The target was TusA, a small bacterial sulfurtransferase, with this sequence: MSYSVKKVLDLRGVECPMNIIIAKKELEKLSRGDVVKIIVDFPAAKEDVPRSLQRDGHKILSITDLRDFTEIFVQV

Its site comprised a strand, the following loop and a helix, along with a nearby aspartate. The binder was an antibody Fv, which started as: VH: EVQLVESGGGLVKPGGSLRLSCAASGFTFSSYYFSWVRQTPEKRLEWVATILRTNSLKYFPDSVQGRFTISRDNAKNSLYLQMNSLRAEDTAVYYCARPVFRSSRLGIDSWGQGTTVTVSS VL: DIVMTQTPLSLSVTPGQPASISCKSSQSHSYGDLINFVNWYLQKPGQSPQLLIYLTSKRASGVPDRFSGSGSGTDFTLKISRVEAEDVGVYYCLQANVLQFTFGGGTKVEIK

Here is the predicted structure of the unmutated complex.
Amino acid sequence: MSYSVKKVLDLRGVECPMNIIIAKKELEKLSRGDVVKIIVDFPAAKEDVPRSLQRDGHKILSITDLRDFTEIFVQV
Amino acid sequence: EVQLVESGGGLVKPGGSLRLSCAASGFTFSSYYFSWVRQTPEKRLEWVATILRTNSLKYFPDSVQGRFTISRDNAKNSLYLQMNSLRAEDTAVYYCARPVFRSSRLGIDSWGQGTTVTVSS
Amino acid sequence: DIVMTQTPLSLSVTPGQPASISCKSSQSHSYGDLINFVNWYLQKPGQSPQLLIYLTSKRASGVPDRFSGSGSGTDFTLKISRVEAEDVGVYYCLQANVLQFTFGGGTKVEIK
Repeated sequence: MSYSVKKVLDLRGVECPMNIIIAKKELEKLSRGDVVKIIVDFPAAKEDVPRSLQRDGHKILSITDLRDFTEIFVQV
Repeated sequence: EVQLVESGGGLVKPGGSLRLSCAASGFTFSSYYFSWVRQTPEKRLEWVATILRTNSLKYFPDSVQGRFTISRDNAKNSLYLQMNSLRAEDTAVYYCARPVFRSSRLGIDSWGQGTTVTVSS
Repeated sequence: DIVMTQTPLSLSVTPGQPASISCKSSQSHSYGDLINFVNWYLQKPGQSPQLLIYLTSKRASGVPDRFSGSGSGTDFTLKISRVEAEDVGVYYCLQANVLQFTFGGGTKVEIK
């Protein structure tokens, strides 16, 4: 994996749906093709965040579920 | 014991700039969000900025958007508010605040003692 | 955006008597379900604000049980069952999320 990450969205401590709302708002500020790393720790977010972003047309590059949090790489 | 200590307040003329600092101790600074909240001479409380865990995520009300910025140095356990293009209505006591947005402990759970900013000719 | 209307602006209370403070939001939510909760703060003379009530009805650590919070939707209430001298100060309600904090205008409580 060799992504050039444009921005990191560390959203640990933000519960649904505010984590999704913030992620969408921050992705709107970026350019097509930009890669963003999103970090979440709320249990439902590892499924709900990528699903909602994919529904908006963003490409989910990877989801890595670590012990205390999940890393989601998204291309705008 | 959670401590938040503000500094950098003072008297400044309209159009001037000030930088406020907040030194934090007694908790893991990098794991928390921070806000600045000001109290006007009329005793109204107004939110002015929030920063998440890194300098990448910052939020402001329209009243200060473009004039104020917030930053943090996690290595120094320090929070900053850079205030530019100051106006008389920015006169207030500025509090460093530690918000929590989880349902287990929603709200501002800690406030500093405040630092006074006076914008006057 | 949400406006929090807090009433009354001031209360003068005989010691030992109850007090009630109202906080109304202009709408039920803006950015999710957490904004439907209100926190209450007390600022005693010469001090910074202190958390009394979070999540509308939960007392913060060390807060006496004479303080209670209630409400739902747009209408929220803080009650003090028996006001004591140390309860003097300005009370504020707050609705907050990551994108927006909205405070009520404050209620000054004093002893007559």

Numbering ran sequentially along each chain, not by an antibody scheme. Binder residues are marked heavy or light here, and unmarked residues belong to TusA. At the site, the strand spanned Lys7 to Asp10, the loop spanned Leu11 to Glu15, and the helix presented Pro17, Met18, Ile21, Ile22, Lys25 and Glu26. All structures were computed, and each replacement's effect was inferred from the predicted interface rather than measured.

Round 1 tried light p.Asn97Trp in CDR-L3, where the asparagine had rested against Met18. The modelled interaction got weaker, and the starting design remained the running best. The tryptophan lay on Ile21 instead, while light Leu99 left Met18 and Lys25 for Ile22. The bulky ring probably disturbed how its neighbours met the helix.

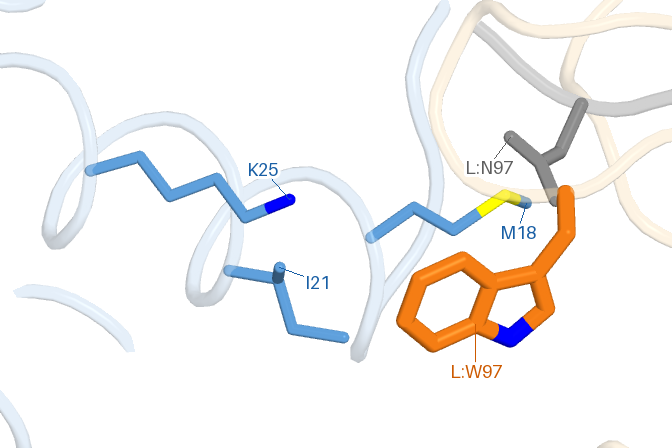
Light p.Asn97Trp near Met18, Ile21 and Lys25, with the old side chain gray, the new one orange and target residues blue. Here and below, any dashes link polar atoms that lie close in one sampled model; the text follows the consensus of the predictions, so the two can differ.

Round 2 made heavy p.Tyr59Asp in CDR-H2, replacing a tyrosine hydrogen-bonded to Glu26. This was predicted to be very harmful. The aspartate found no steady partner, and light-chain contacts with Met18 and Lys25 were lost. It was probably too short to reach Glu26, whose negative charge would also repel it.

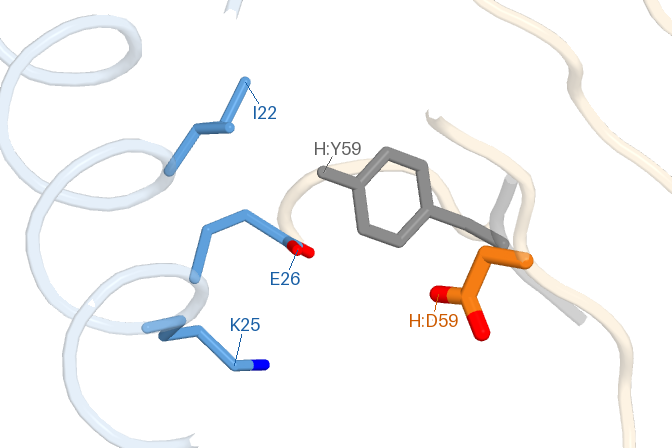
Heavy p.Tyr59Asp with target Ile22, Lys25 and Glu26.

Round 3 combined heavy p.Tyr33Phe, p.Ser56Thr and p.Phe101Tyr. Heavy Tyr33 had touched Val14 and hydrogen-bonded to the Arg12 backbone, heavy Ser56 had bonded through its backbone to Lys7, and heavy Phe101 had grazed Gly13 and Glu15. The set was predicted to be helpful and became the running best. Heavy Phe33 lay against Gly13 and Val14, heavy Thr56 touched Lys7, and heavy Tyr101 had no steady contact. A plain aromatic ring may have suited that nonpolar stretch of loop, but no single replacement could be credited.

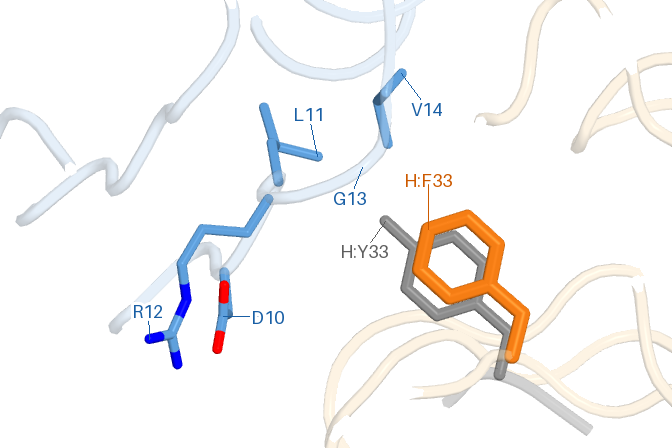
Heavy p.Tyr33Phe beside the target segment from Asp10 to Val14.

Round 4 brought heavy p.Phe33Asn, heavy p.Thr54Asn and light p.Tyr31Phe. The phenylalanine had covered Gly13 and Val14, the threonine had brushed Asp10, and the tyrosine had met Met18 and Ile21. Together they weakened the modelled interaction. Heavy Asn33 scarcely reached Val14, heavy Asn54 still brushed Asp10, and light Phe31 kept only Ile21. Reduced cover of the loop may have contributed, as may a lost salt bridge between heavy Arg102 and Asp41.

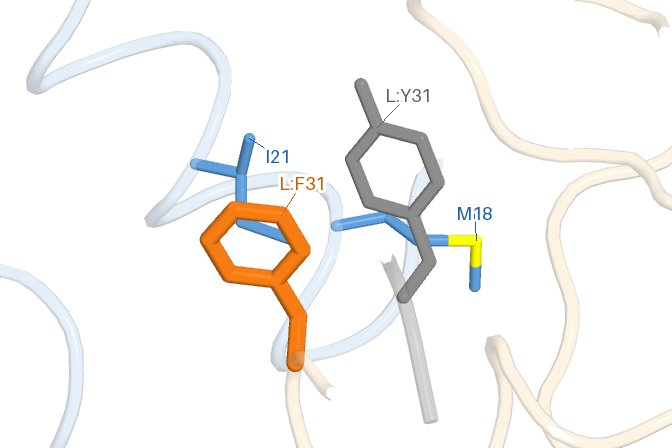
Light p.Tyr31Phe with target Met18 and Ile21.

Round 5 tested heavy p.Gly107Ala at a CDR-H3 position with no steady target contact. The modelled interaction got stronger, and the replacement was carried forward. The alanine made no steady contact either, but heavy Tyr101 now met Val14 and Glu15 and heavy Thr54 met Asp10, while some other contacts lapsed. Alanine restricts the backbone more than glycine does, so it may have steadied the binder's loop.

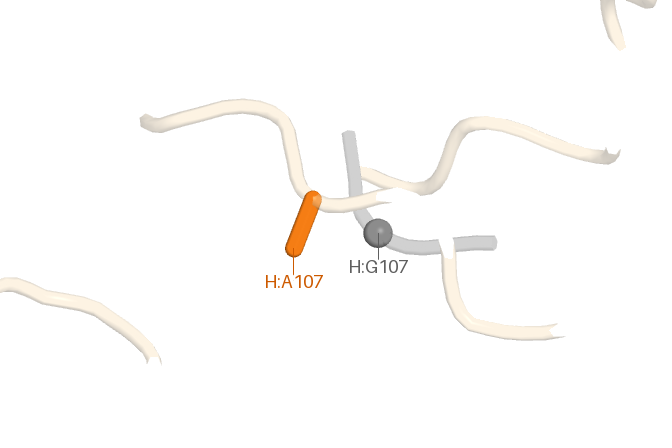
Heavy p.Gly107Ala, with no target residue near enough to draw.

Round 6 paired heavy p.Leu52Gln with light p.Leu99Val. Heavy Leu52 had lightly touched Asp10, Leu11, Val14 and Ile22, and light Leu99 had leaned on Met18, Ile22 and Lys25. The pair was predicted to be strongly harmful. The binder could not be placed reliably, so its new contacts were unknown. A polar amide near hydrophobic residues and a shorter side chain at the helix were both plausible causes.

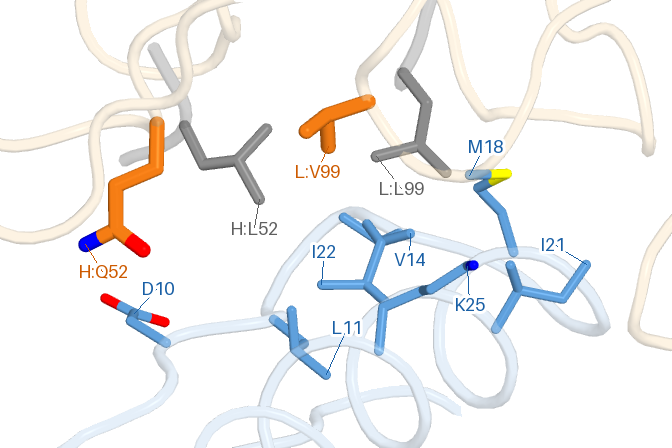
Light p.Leu99Val and heavy p.Leu52Gln among target residues including Leu11, Val14, Met18, Ile22 and Lys25.

Round 7 introduced heavy p.Arg53Tyr, p.Thr54Arg and p.Ser104Ala. Heavy Arg53 had lain against Arg12, despite their like charges, and hydrogen-bonded to its backbone. Heavy Thr54 had touched Asp10, and heavy Ser104 had bonded to Glu15. The modelled interaction became much weaker. The pose shifted: heavy Tyr53 took over Gly13 and Val14 from heavy Phe33, heavy Arg54 formed a salt bridge with Asp10 close to Arg12, and heavy Ala104 grazed Pro17. The new bridge apparently could not offset the displaced packing and lost hydrogen bonds.

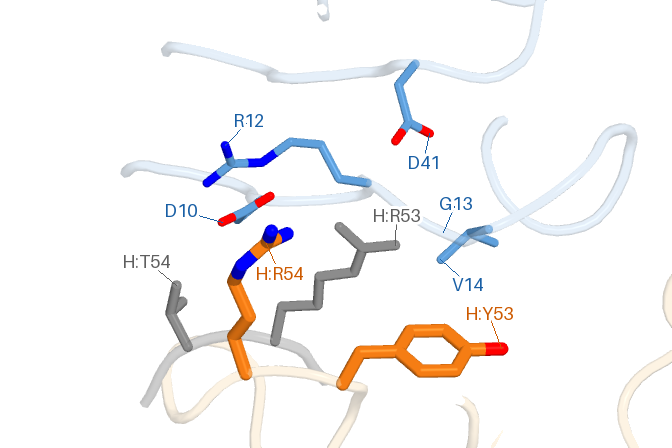
Heavy p.Arg53Tyr and p.Thr54Arg with target Asp10, Arg12, Gly13, Val14 and Asp41.

Round 8 made heavy p.Thr56Asp, heavy p.Leu57Lys and light p.Leu99Glu. The threonine had bonded to the Val8 backbone, heavy Leu57 had met Leu9, Leu11 and Glu26, and light Leu99 had met Met18, Ile22 and Lys25. These were predicted to be very harmful. No dependable pose emerged. Burying charges against largely hydrophobic surfaces probably cost more than nearby opposite charges could repay.

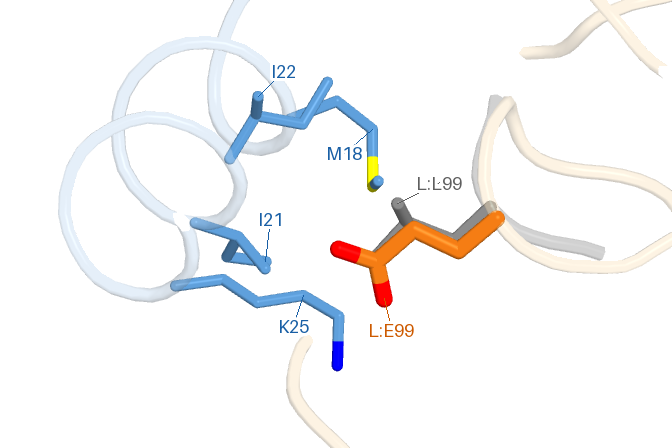
Light p.Leu99Glu, laid onto the earlier design's pose, with target Met18, Ile21, Ile22 and Lys25.

Round 9 combined heavy p.Thr54Ser, heavy p.Tyr101Phe and light p.Asn97Val. The threonine had contacted Asp10, the tyrosine Val14 and Glu15, and the asparagine Met18. A much weaker modelled interaction resulted. Heavy Ser54 and light Val97 had no steady partners, and heavy Phe101 only skimmed Gly13 and Met18. Small chemical changes seemed to add up by loosening strand, loop and helix contacts at once.

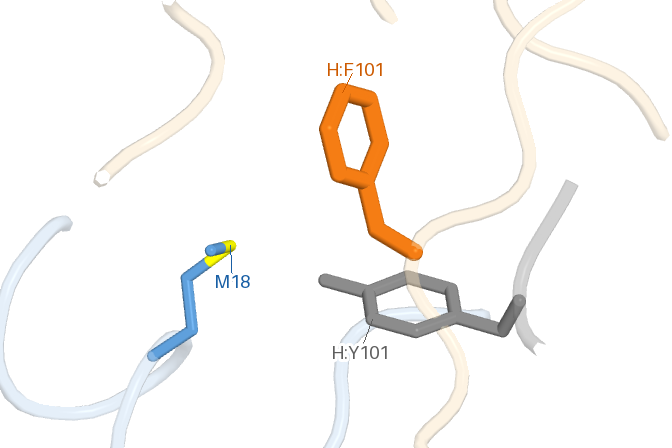
Heavy p.Tyr101Phe near target Met18, with the old binder laid onto the new pose.

Round 10 tried heavy p.Phe33Leu and p.Tyr101Ser, replacing rings that between them had covered Gly13, Val14 and Glu15. The pair was predicted to be harmful. Heavy Leu33 lost steady contact, heavy Ser101 just reached Gly13 and Glu15, and heavy Ser104 lost its bond to Glu15. The smaller side chains probably left the target loop poorly covered.

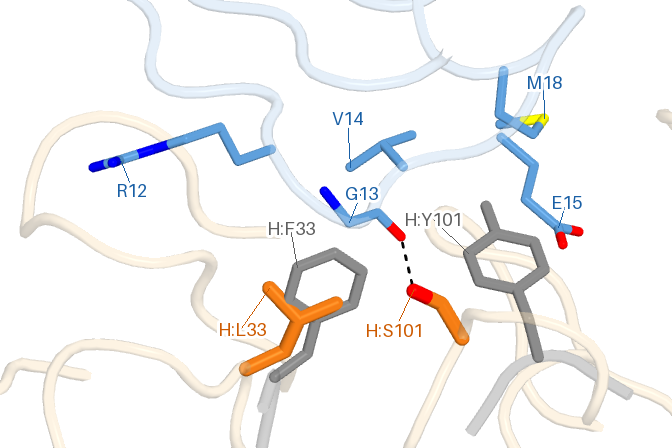
Heavy p.Tyr101Ser and p.Phe33Leu with target Arg12 to Glu15 and Met18.

Round 11 made heavy p.Arg53Leu, removing the arginine that had lain along Arg12 and bonded to its backbone. This was predicted to be harmless, with little change either way, and the running best kept its arginine. The leucine still touched Arg12, and heavy Thr56 gained contacts with Val8 and Asp10, including a hydrogen bond to the latter's backbone. Those gains and relief from charge repulsion may have balanced the lost bond.

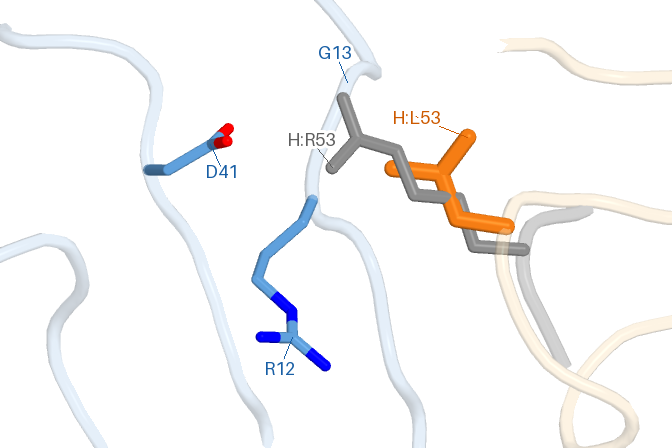
Heavy p.Arg53Leu with target Arg12, Gly13 and Asp41.

Round 12 paired light p.Val98Ile and p.Gln100Arg. The valine had touched Ile22, while the glutamine had no steady partner. The modelled interaction strengthened, and both replacements entered the running best. Light Ile98 spanned Val14, Met18 and Ile22, light Asp33 gained Met18, and light Leu99 gave up Ile22. Light Arg100 made no steady contact. Better filling of the hydrophobic patch by isoleucine was a likely explanation, although neither replacement was tested alone.

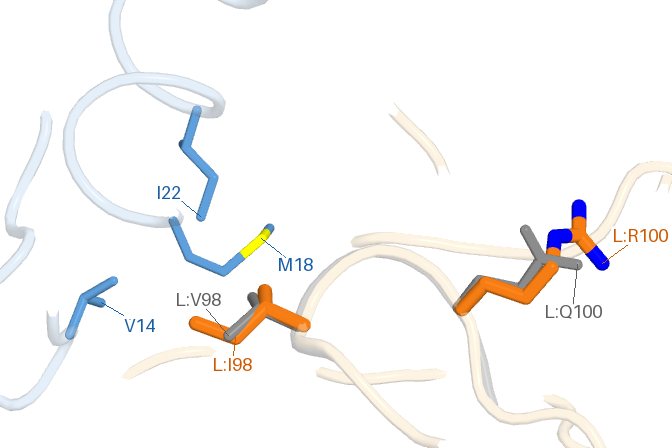
Light p.Val98Ile and p.Gln100Arg with target Val14, Met18 and Ile22.

Round 13 tested light p.Gly32Ser and p.Leu99Ile. The glycine had grazed Ile21, and the leucine had rested on Met18 and Lys25. The modelled interaction got weaker. Light Ile99 kept both partners, but light Ser32 had none, and light Asp33 lost Met18. The contacts explained little, though losing glycine's flexibility may have reshaped CDR-L1.

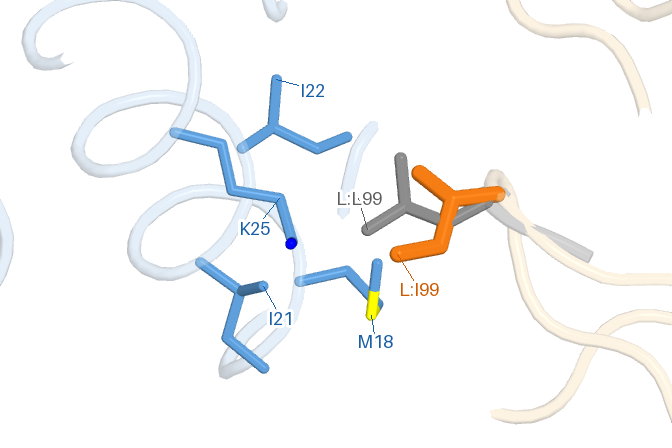
Light p.Leu99Ile with target Met18, Ile21, Ile22 and Lys25.

Round 14 brought heavy p.Thr56Gly, heavy p.Tyr101Phe and light p.Asp33Asn. The threonine had brushed Lys7 and Val8, the tyrosine had covered Gly13 to Glu15, and the aspartate had met Pro17 and Met18. The combination was predicted to be severely harmful. Heavy Gly56 bonded through its backbone to Lys7, but heavy Phe101 and light Asn33 had no steady contacts. As in round 9, phenylalanine failed to hold tyrosine's place on the loop, suggesting a positioning role for the hydroxyl without isolating it.

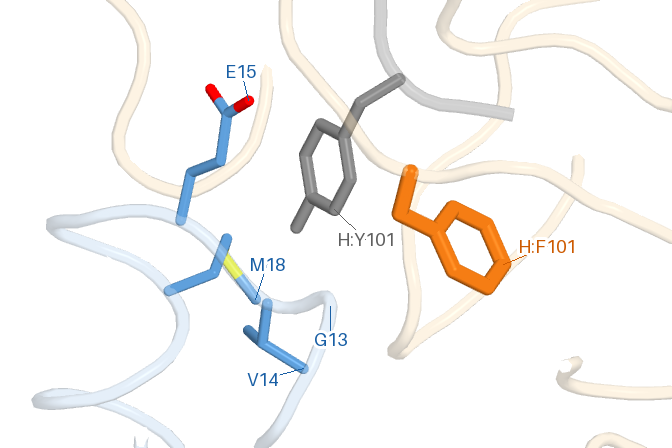
Heavy p.Tyr101Phe with target Gly13, Val14, Glu15 and Met18.

Round 15 made heavy p.Leu52Val, where leucine had only skimmed Asp10, Leu11, Val14 and Ile22. The modelled interaction weakened sharply. Valine retained just a faint contact with Asp10. Heavy Arg53 gained a salt bridge to Asp41, but light Asp33 and light Asn97 lost Met18. Leucine's extra length probably filled space at the hydrophobic patch, mattering more than its slight contacts implied.

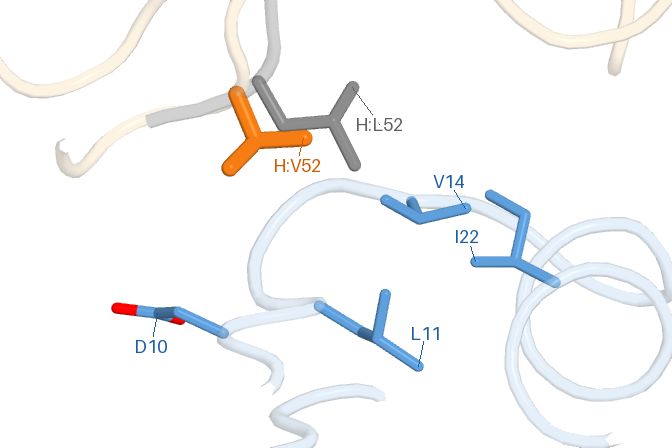
Heavy p.Leu52Val with target Asp10, Leu11, Val14 and Ile22.

Round 16 combined heavy p.Phe33Leu, p.Ser104Gly and p.Ala107Gly. The ring had covered Gly13 and Val14, the serine had bonded to Glu15, and the alanine had no steady contact. This set was predicted to be highly harmful. Heavy Leu33 merely brushed Arg12, while heavy Ser103 and heavy Gly104 bonded to Glu15 through their backbones. The added glycines may have loosened CDR-H3, compounding the loss of the ring.

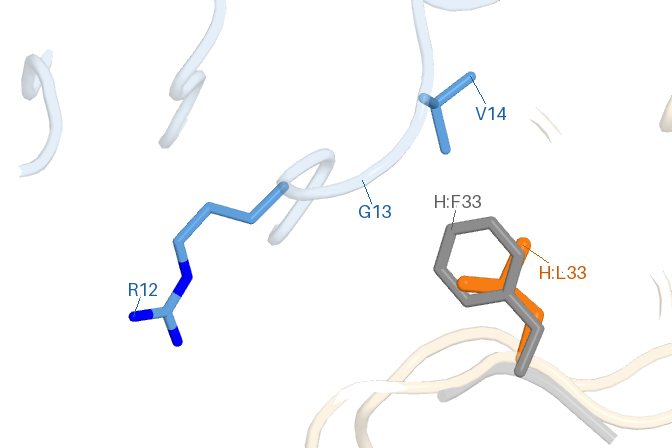
Heavy p.Phe33Leu with target Arg12, Gly13 and Val14.

Round 17 paired heavy p.Phe33Trp with light p.Gly32Thr. The phenylalanine had sat on Gly13 and Val14, and the glycine had just reached Ile21. The modelled interaction came out far weaker. Tryptophan kept the same partners and light Thr32 had none, while heavy Thr54 lost Asp10, heavy Tyr101 lost Glu15 and heavy Tyr59 lost its bond to Glu26. The larger ring may have pushed its neighbours away, though the light-chain replacement could also have been responsible.

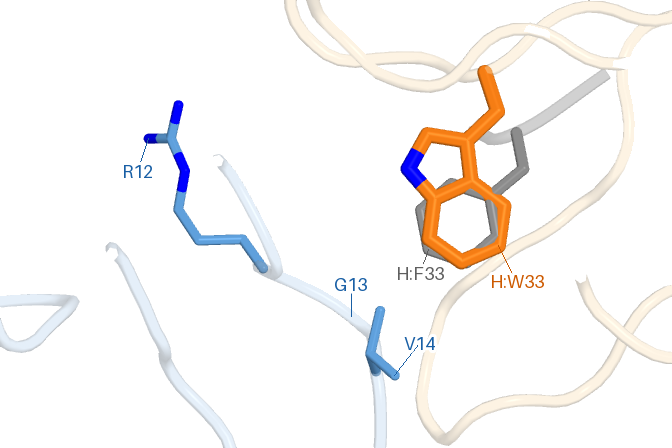
Heavy p.Phe33Trp with target Arg12, Gly13 and Val14.

Round 18 tried heavy p.Arg53Tyr alone, again replacing the arginine that had touched Arg12 and bonded to its backbone. It was predicted to be very harmful. No reliable pose remained from which to read contacts. Since leucine had been tolerated here, the rigid ring was a likelier cause than the missing charge, consistent with the shift in round 7.

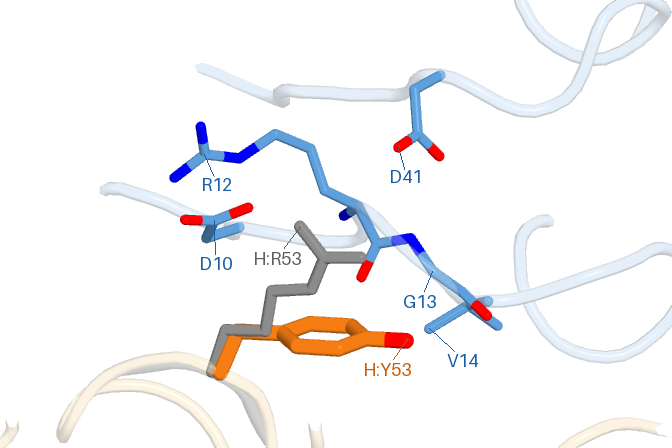
Heavy p.Arg53Tyr, laid onto the earlier design's pose, with target Asp10, Arg12, Gly13, Val14 and Asp41.

The best design overall came from round 12. It carried heavy p.Tyr33Phe, p.Ser56Thr, p.Phe101Tyr and p.Gly107Ala, plus light p.Val98Ile and p.Gln100Arg. Its interface was confidently predicted, and its modelled interaction was far stronger than the starting design's. Its sequence was: VH: EVQLVESGGGLVKPGGSLRLSCAASGFTFSSYFFSWVRQTPEKRLEWVATILRTNTLKYFPDSVQGRFTISRDNAKNSLYLQMNSLRAEDTAVYYCARPVYRSSRLAIDSWGQGTTVTVSS VL: DIVMTQTPLSLSVTPGQPASISCKSSQSHSYGDLINFVNWYLQKPGQSPQLLIYLTSKRASGVPDRFSGSGSGTDFTLKISRVEAEDVGVYYCLQANILRFTFGGGTKVEIK

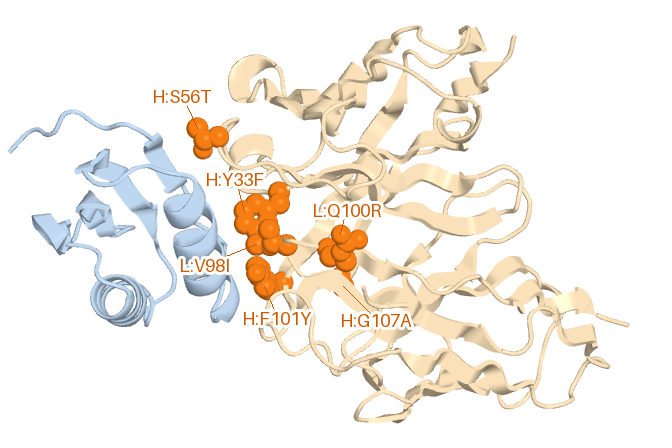
The whole final complex, with TusA pale blue, the binder pale orange and side chains that differ from the start as orange spheres.

Against TusA, the predictions favored closely fitted nonpolar cover of the loop and helix. That meant phenylalanine at heavy 33 and tyrosine at heavy 101 over Gly13 to Glu15, isoleucine at light 98 across Val14, Met18 and Ile22, and leucines at heavy 52, heavy 57 and light 99. Around this core they favored hydroxyls able to reach the target's glutamates, from heavy Tyr59 to Glu26 and heavy Ser104 to Glu15, with light Asp33 and light Asn97 bordering Met18. Alanine was preferred to glycine at heavy 107, and heavy 53 accepted arginine or leucine. Single replacements supported the preferences at heavy 52, 53, 59 and 107 and light 97, whereas the rest came from combinations. The predictions disfavored bulky rings at heavy 53 or light 97 and shorter side chains at heavy 52 or 59. Less certainly, they also disfavored charges in place of the leucines, resizing heavy Phe33 and replacing light Gly32.